Editing a minibinder against a bacterial RidA family protein

The site on this bacterial RidA family protein poses a problem of mixed chemistry. Its helices and neighboring loops are rich in acidic and polar side chains, with a few nonpolar patches among them. A binder has to cover those patches without stranding charged groups that would otherwise be in water. Every complex described here is a model, and every binding outcome is a prediction drawn from it, not a measurement.

Target sequence: MSKQQIIAKNGPKPGGAYSPGLRVGDFIFVSGQTPTDPATGKIVGETIEEQTTQTIENLKAILEAGGATLADVVKVSAHLTDLSLFQRYNQVYATYFPDPKPTRTTVGSQLLGFMVEIDAIAYVGKE

Starting binder, 73 residues: QEEAYDAAYLAMFIRFLEALRNGNRENFRLSESEVRALSDRILRSSFRFFKPRFGEDSPLIAVLRRELARRAQ

Here is the predicted structure of the unmutated complex.
Amino acid sequence: MSKQQIIAKNGPKPGGAYSPGLRVGDFIFVSGQTPTDPATGKIVGETIEEQTTQTIENLKAILEAGGATLADVVKVSAHLTDLSLFQRYNQVYATYFPDPKPTRTTVGSQLLGFMVEIDAIAYVGKE
Amino acid sequence: QEEAYDAAYLAMFIRFLEALRNGNRENFRLSESEVRALSDRILRSSFRFFKPRFGEDSPLIAVLRRELARRAQ
Repeated sequence: MSKQQIIAKNGPKPGGAYSPGLRVGDFIFVSGQTPTDPATGKIVGETIEEQTTQTIENLKAILEAGGATLADVVKVSAHLTDLSLFQRYNQVYATYFPDPKPTRTTVGSQLLGFMVEIDAIAYVGKE
Repeated sequence: QEEAYDAAYLAMFIRFLEALRNGNRENFRLSESEVRALSDRILRSSFRFFKPRFGEDSPLIAVLRRELARRAQ
């Protein structure tokens, strides 16, 4: 089964030894997204609310470039620098993912100058 | 105080996202009392974050800009 790279034209660009997205059969894998403005490369937002918004919009851009939507997401891994931010992050997160919600793990992690990083797996197969 | 501020900010932010999802950004408003309750840091962050999303001339940005100017006096 071949791997097909996904790069959003106006979304996050490949930044090194990884693909922003990768389609394998009926699955799309999206690399950890950060609250980076794709146009400038700079971190967007000073609050967890703002950063979560930008991060999920970056996920969405890669999914859409692969022909999927947030509704196709079946697994999310989220990393926060401070788990006391969970409720605020989660309230923003909940506005983006329709029912049924994807499976999810959220953990505390050191991150490189931002408060949140999120990766996702989408399923685009037919039932 | 920070806790009360955070709760009000979160509620405001969710209203913003709902307006975007429903295609209603042109009608989204913050009252003057909501804007005045924001800390200096959050007011400046909100102005930068909302401006490219709502547009320079939107009523929301006008309210935020007006309060920024008031605090600078």

The binder meets the target through two helices. Helix 1 supplies Y9, L10, F13, I14, L17 and R21, which run from target T47 and E49 to V92 and T95. Helix 3 supplies S45, R48, F49 and R53, facing target V44, E46, E50, T53, Q54 and E57. All edits are to the binder, and each design is compared with the parent sequence, meaning the best so far.

Design 1. Under F13V, I42V, S45Y and R48Q, predicted affinity moves sharply downward. No reliable pose emerges. In the parent sequence, F13 lies against target E49, E50, T53 and V92, S45 hydrogen-bonds to target E50, and R48 pairs with target E46. Lost ring surface, crowding at 45 and the missing charge could each contribute.

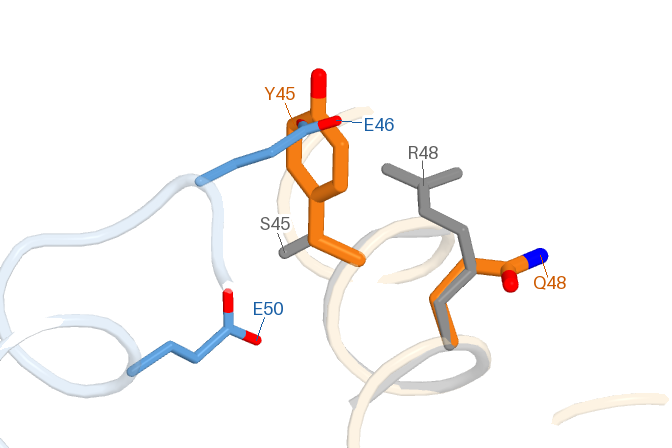
S45Y and R48Q laid onto the parent pose near target E46 and E50, with old side chains gray, new ones orange and target residues blue. Dashes in these pictures mark polar contacts in a single prediction; the description keeps to bonds found in a majority of the models.

Design 2. The modeled outcome of D6V, Y9E, R21N and R48K is a large loss of target engagement. Binder positions 9 and 48 lose their contacts, F13 leaves target T53 and V92, and binder E2 gains a salt bridge to target R88 but comes close to the like-charged E49. N21 hydrogen-bonds to target T95 and rests on Y96, evidently too little to compensate.

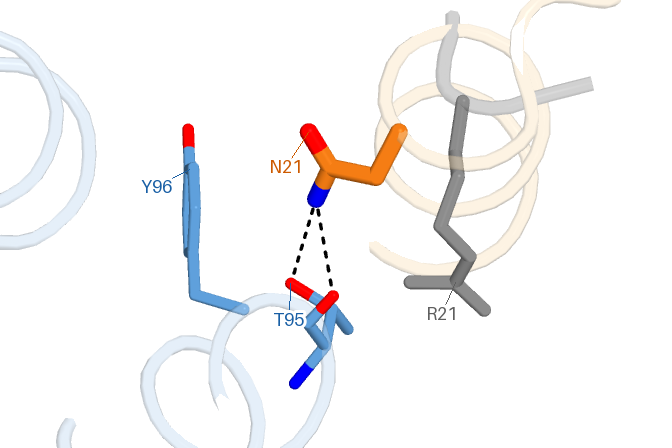
R21N beside target T95 and Y96.

Design 3. D6Q, I14W, S45N and F49N, placed in the parent sequence, shift predicted binding very unfavorably. The complex cannot be modeled with confidence. Asparagine at 49 removes a ring that covered target V44, E50 and T53, while tryptophan adds bulk where I14 met target Q91, V92 and T95. No single edit can be blamed.

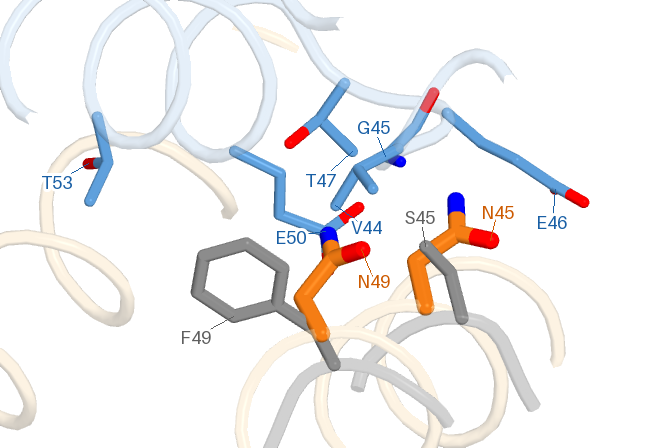
F49N and S45N laid onto the parent pose among target V44, E46, E50 and T53.

Design 4. With Y9H and F13Y, the computed hold on the target loosens greatly. The binder finds no dependable placement. Y9 had hydrogen-bonded to target T47 and lain against E49. Tyrosine at 13 keeps the ring but adds a hydroxyl, which may lack room or a partner between target T53 and V92.

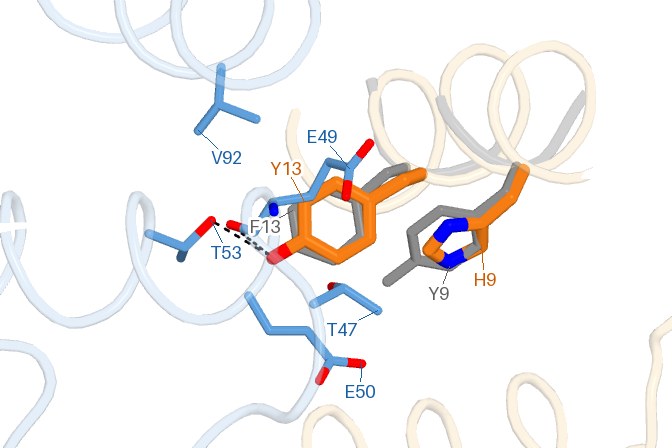
F13Y and Y9H with target T47, E49, E50, T53 and V92.

Design 5. Incorporating Y9R and R41L is expected to reduce affinity severely. The pose is again uncertain. Arginine might seem suited to the acids near binder position 9, but it gives up the aromatic face that lay on target T47 and E49. Removing R41, which only grazed target E46 and T47, may also matter.

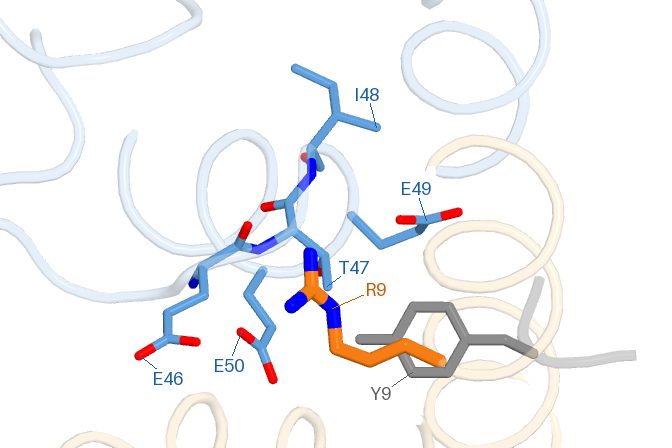
Y9R laid onto the parent pose near target E46, T47, E49 and E50.

Design 6. Under F13Q and R53H, modeled affinity drops steeply. No trustworthy pose remains. Glutamine puts a flexible polar chain where F13 offered a broad nonpolar face, and histidine, shorter and mostly neutral, is unlikely to reproduce the links from R53 to target Q54 and E57.

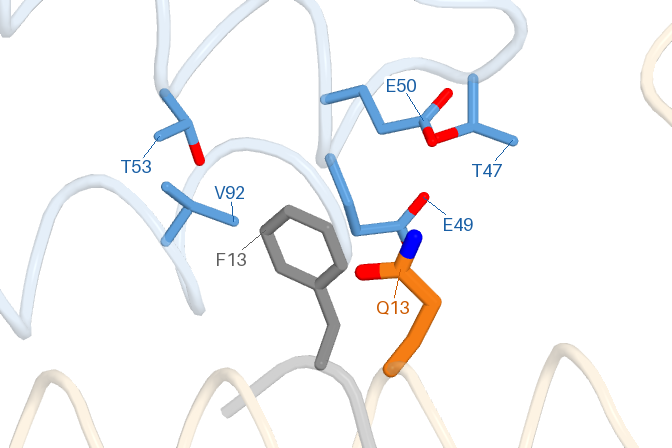
F13Q with target E49, E50, T53 and V92.

Design 7. The predicted outcome of Y9H and F49W is essentially no change, so the parent sequence stays. H9 still lies on target T47 and E49, without the hydrogen bond. W49 covers target E50 and T53 and trades V44 for G45. Binder S45 loses its hydrogen bond and R53 its salt bridge, while L17 gains target T95. Both edited positions appear to accept another ring, which makes F13Y the likelier cause of the loss in design 4.

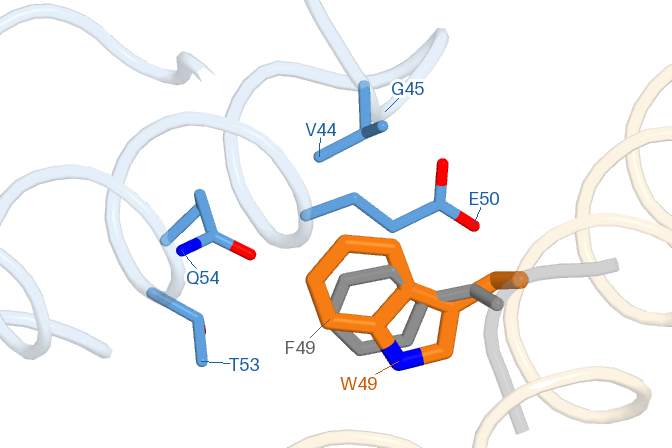
F49W among target V44, G45, E50, T53 and Q54.

Design 8. Y9L, L10I, F13Q and R41M shift computed binding strongly for the worse. The model settles on no clear arrangement. Helix 1 loses both the Y9 and F13 rings, which flanked target E49. Sharing F13Q with design 6 adds to the suspicion that position 13 needs phenylalanine, though neither design isolates it.

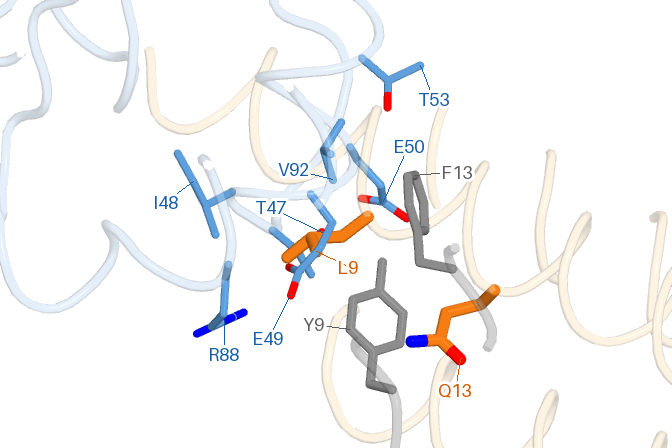
F13Q and Y9L laid onto the parent pose near target T47, E49, E50, T53 and V92.

Design 9. With R21T and R48D, the predicted hold loosens. T21 loses the hydrogen bond to the backbone of target T95, probably for lack of reach. D48 gives up the salt bridge to target E46 and brings a like charge toward it. A new hydrogen bond from binder Y9 to target E50 does not make up the difference.

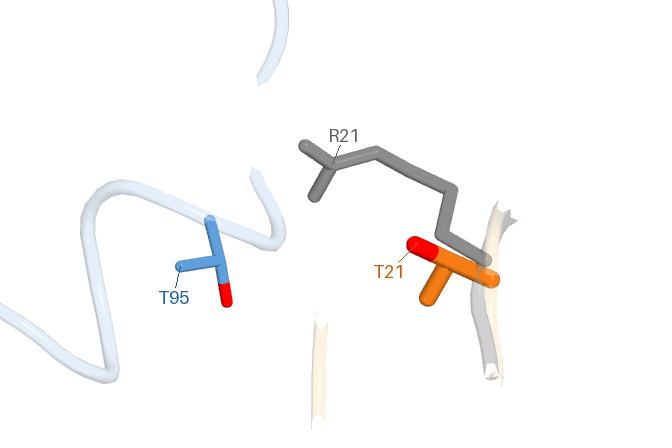
R21T beside target T95.

Design 10. Incorporating L10V and P52Y is predicted to boost affinity, and both edits enter the parent sequence. P52 had no steady contact, whereas Y52 lies against target D37, V44 and Q54 and hydrogen-bonds to D37 and Q54. Binder Y9 also gains a bond to target E50. V10 only brushes target E49 and Q91, and binder I14 leaves V92 and T95, so the gain probably comes from the tyrosine extending the interface onto the loop.

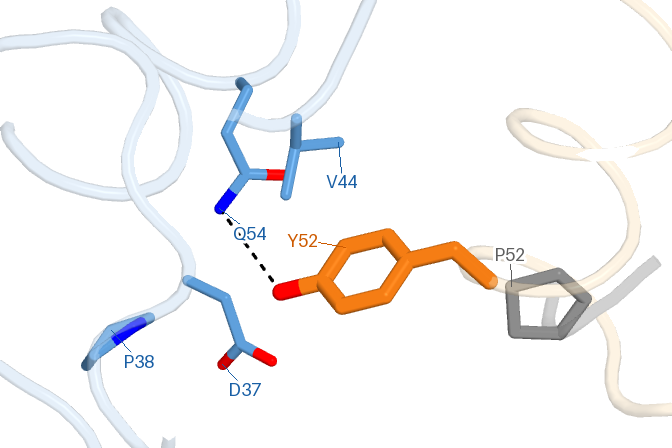
P52Y with target D37, P38, V44 and Q54.

Design 11. Under Y9R, L17V, L20I and R21S, computed affinity falls a long way. R9 hardly reaches target E49 and lacks the hydrogen bonds that Y9 made to T47 and E50. The shorter V17 keeps target T95 and Y96 but loses T53 and V92, while I20 and S21 make only glancing contact. As in design 5, nearby acids do not seem enough to make arginine a substitute for the ring.

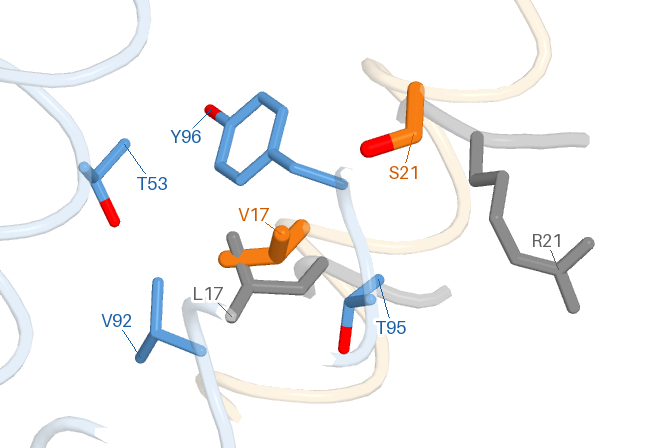
L17V and R21S near target T53, V92, T95 and Y96.

Design 12. The modeled outcome of A7E and R21H is improved engagement, and both are carried forward. R21 had come to touch target T95 only lightly. H21 hydrogen-bonds to its backbone and side chain and packs against both T95 and Y96. A compact polar ring plausibly suits this spot better than a long, mobile chain. Position 7 makes no steady contact before or after, though an indirect effect remains possible.

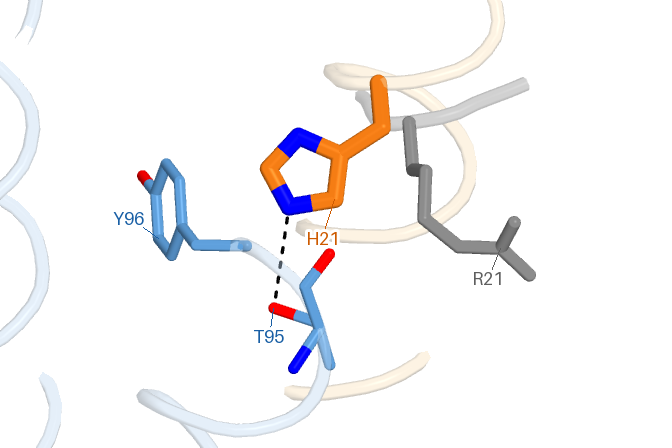
R21H beside target T95 and Y96.

Design 13. V10Y, F13H, R48N and F49G, placed in the parent sequence, shift predicted binding far in the unfavorable direction. No convincing complex forms. Both phenylalanines that covered target E50 and T53 are gone, along with the charge that paired with target E46. Glycine may also destabilize helix 3.

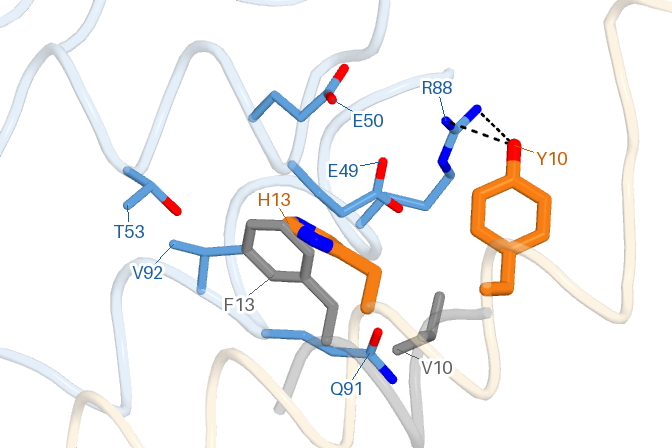
F13H and V10Y with target E49, E50, T53, R88, Q91 and V92.

Design 14. With V10Q, I14M, S33A and I42Y, the modeled hold tightens, and all four join the parent sequence. Q10 turns a faint contact with target E49 into a hydrogen bond. Y42 packs on target T47, which I42 only skimmed, and hydrogen-bonds to R88. M14 keeps the contact with target Q91, and A33 stays off the interface. The new polar bonds are the likely source of the gain, even as binder L17 loses target Y96.

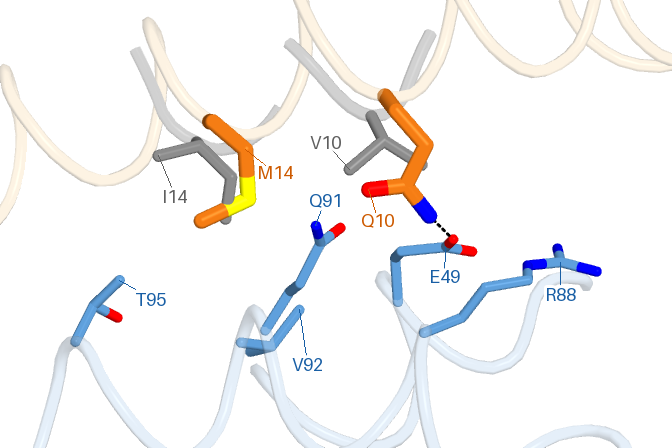
I14M and V10Q near target E49, R88, Q91, V92 and T95.

Design 15. Incorporating S45F and Y52F is expected to cut affinity heavily. Without their hydroxyls, position 45 loses its bond to target E50 and position 52 its bonds to D37 and Q54. F45 now lies on target E49, E50 and V92, and F52 on T53 and E57, which suggests that the binder has slid. Binder H21 also loses its bond to the target T95 backbone, and Y42 its bond to R88.

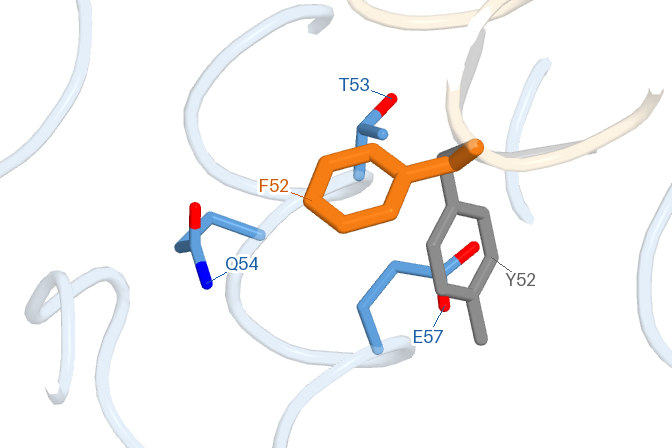
Y52F near target T53, Q54 and E57, with the old binder laid onto the new pose.

Design 16. Under Q10H and L20M, predicted affinity hardly moves, and the parent sequence is kept. H10 preserves the hydrogen bond to target E49 and adds bonding and packing with Q91, while binder Y5 picks up target R88. M20 stays as peripheral as L20. The contacts do not explain why these additions bring no gain.

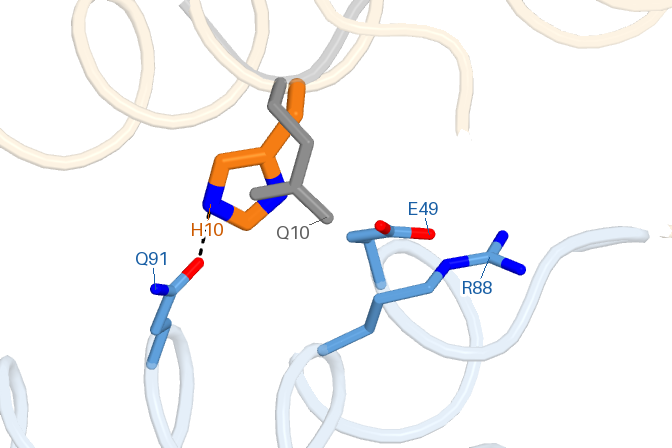
Q10H with target E49, R88 and Q91.

Design 17. The computed outcome of S46I and F49D is a major loss of engagement. The pose is unreliable. Aspartate removes the cover over target V44 and T53 and would set a negative charge beside E50. Isoleucine may also crowd target E50, which S46 only just reached.

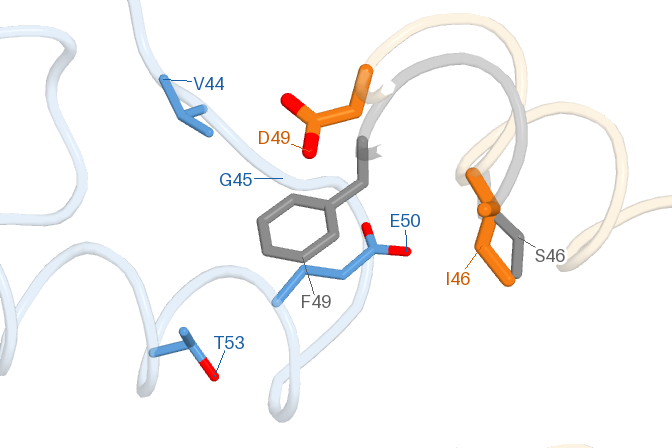
F49D and S46I laid onto the parent pose near target V44, G45, E50 and T53.

The best overall is design 14, which has a confidently modeled interface and is predicted to bind far better than the start. It carries A7E, L10Q, I14M, R21H, S33A, I42Y and P52Y.

Final sequence: QEEAYDEAYQAMFMRFLEALHNGNRENFRLSEAEVRALSDRYLRSSFRFFKYRFGEDSPLIAVLRRELARRAQ

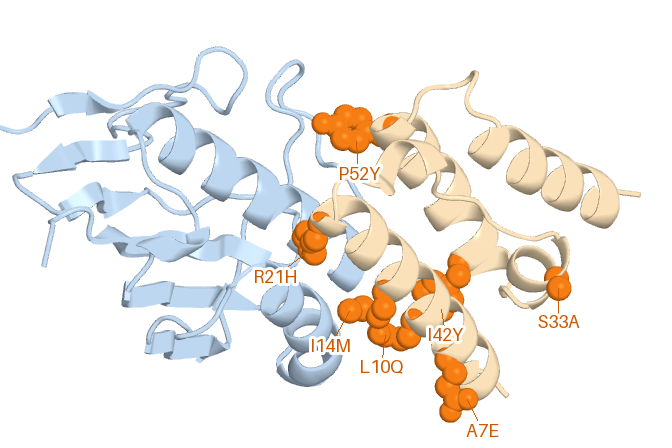
The final complex, with the target pale blue, the binder pale orange and side chains that differ from the start shown as orange spheres.

The predictions favor an aromatic center surrounded by hydrogen bonds, although edits came in groups and individual roles are inferred. At the center, they favor binder F13 over target E49, E50, T53 and V92, a phenylalanine or similar large ring at 49 over target E50 and T53, and L17 against target V92. Position 9 suits a polar ring, with tyrosine bonding to target T47 and E50.

Around this center, the models favor side chains that meet specific partners: Y52 for target D37 and Q54, H21 for T95 and Y96, Y42 for T47 and R88, and glutamine or histidine at 10 for E49. They also retain the small S45 beside target E50, R48 paired with E46, and R53 bonded to Q54.

The changes to avoid are those that accompany predicted losses: any tested replacement of F13 or R48, nonaromatic residues at 9 or 49, larger side chains at 45, and removal of the Y52 hydroxyl. Acidic residues at 9, 48 or 49 look especially ill suited, since they face a target surface that is already negatively charged.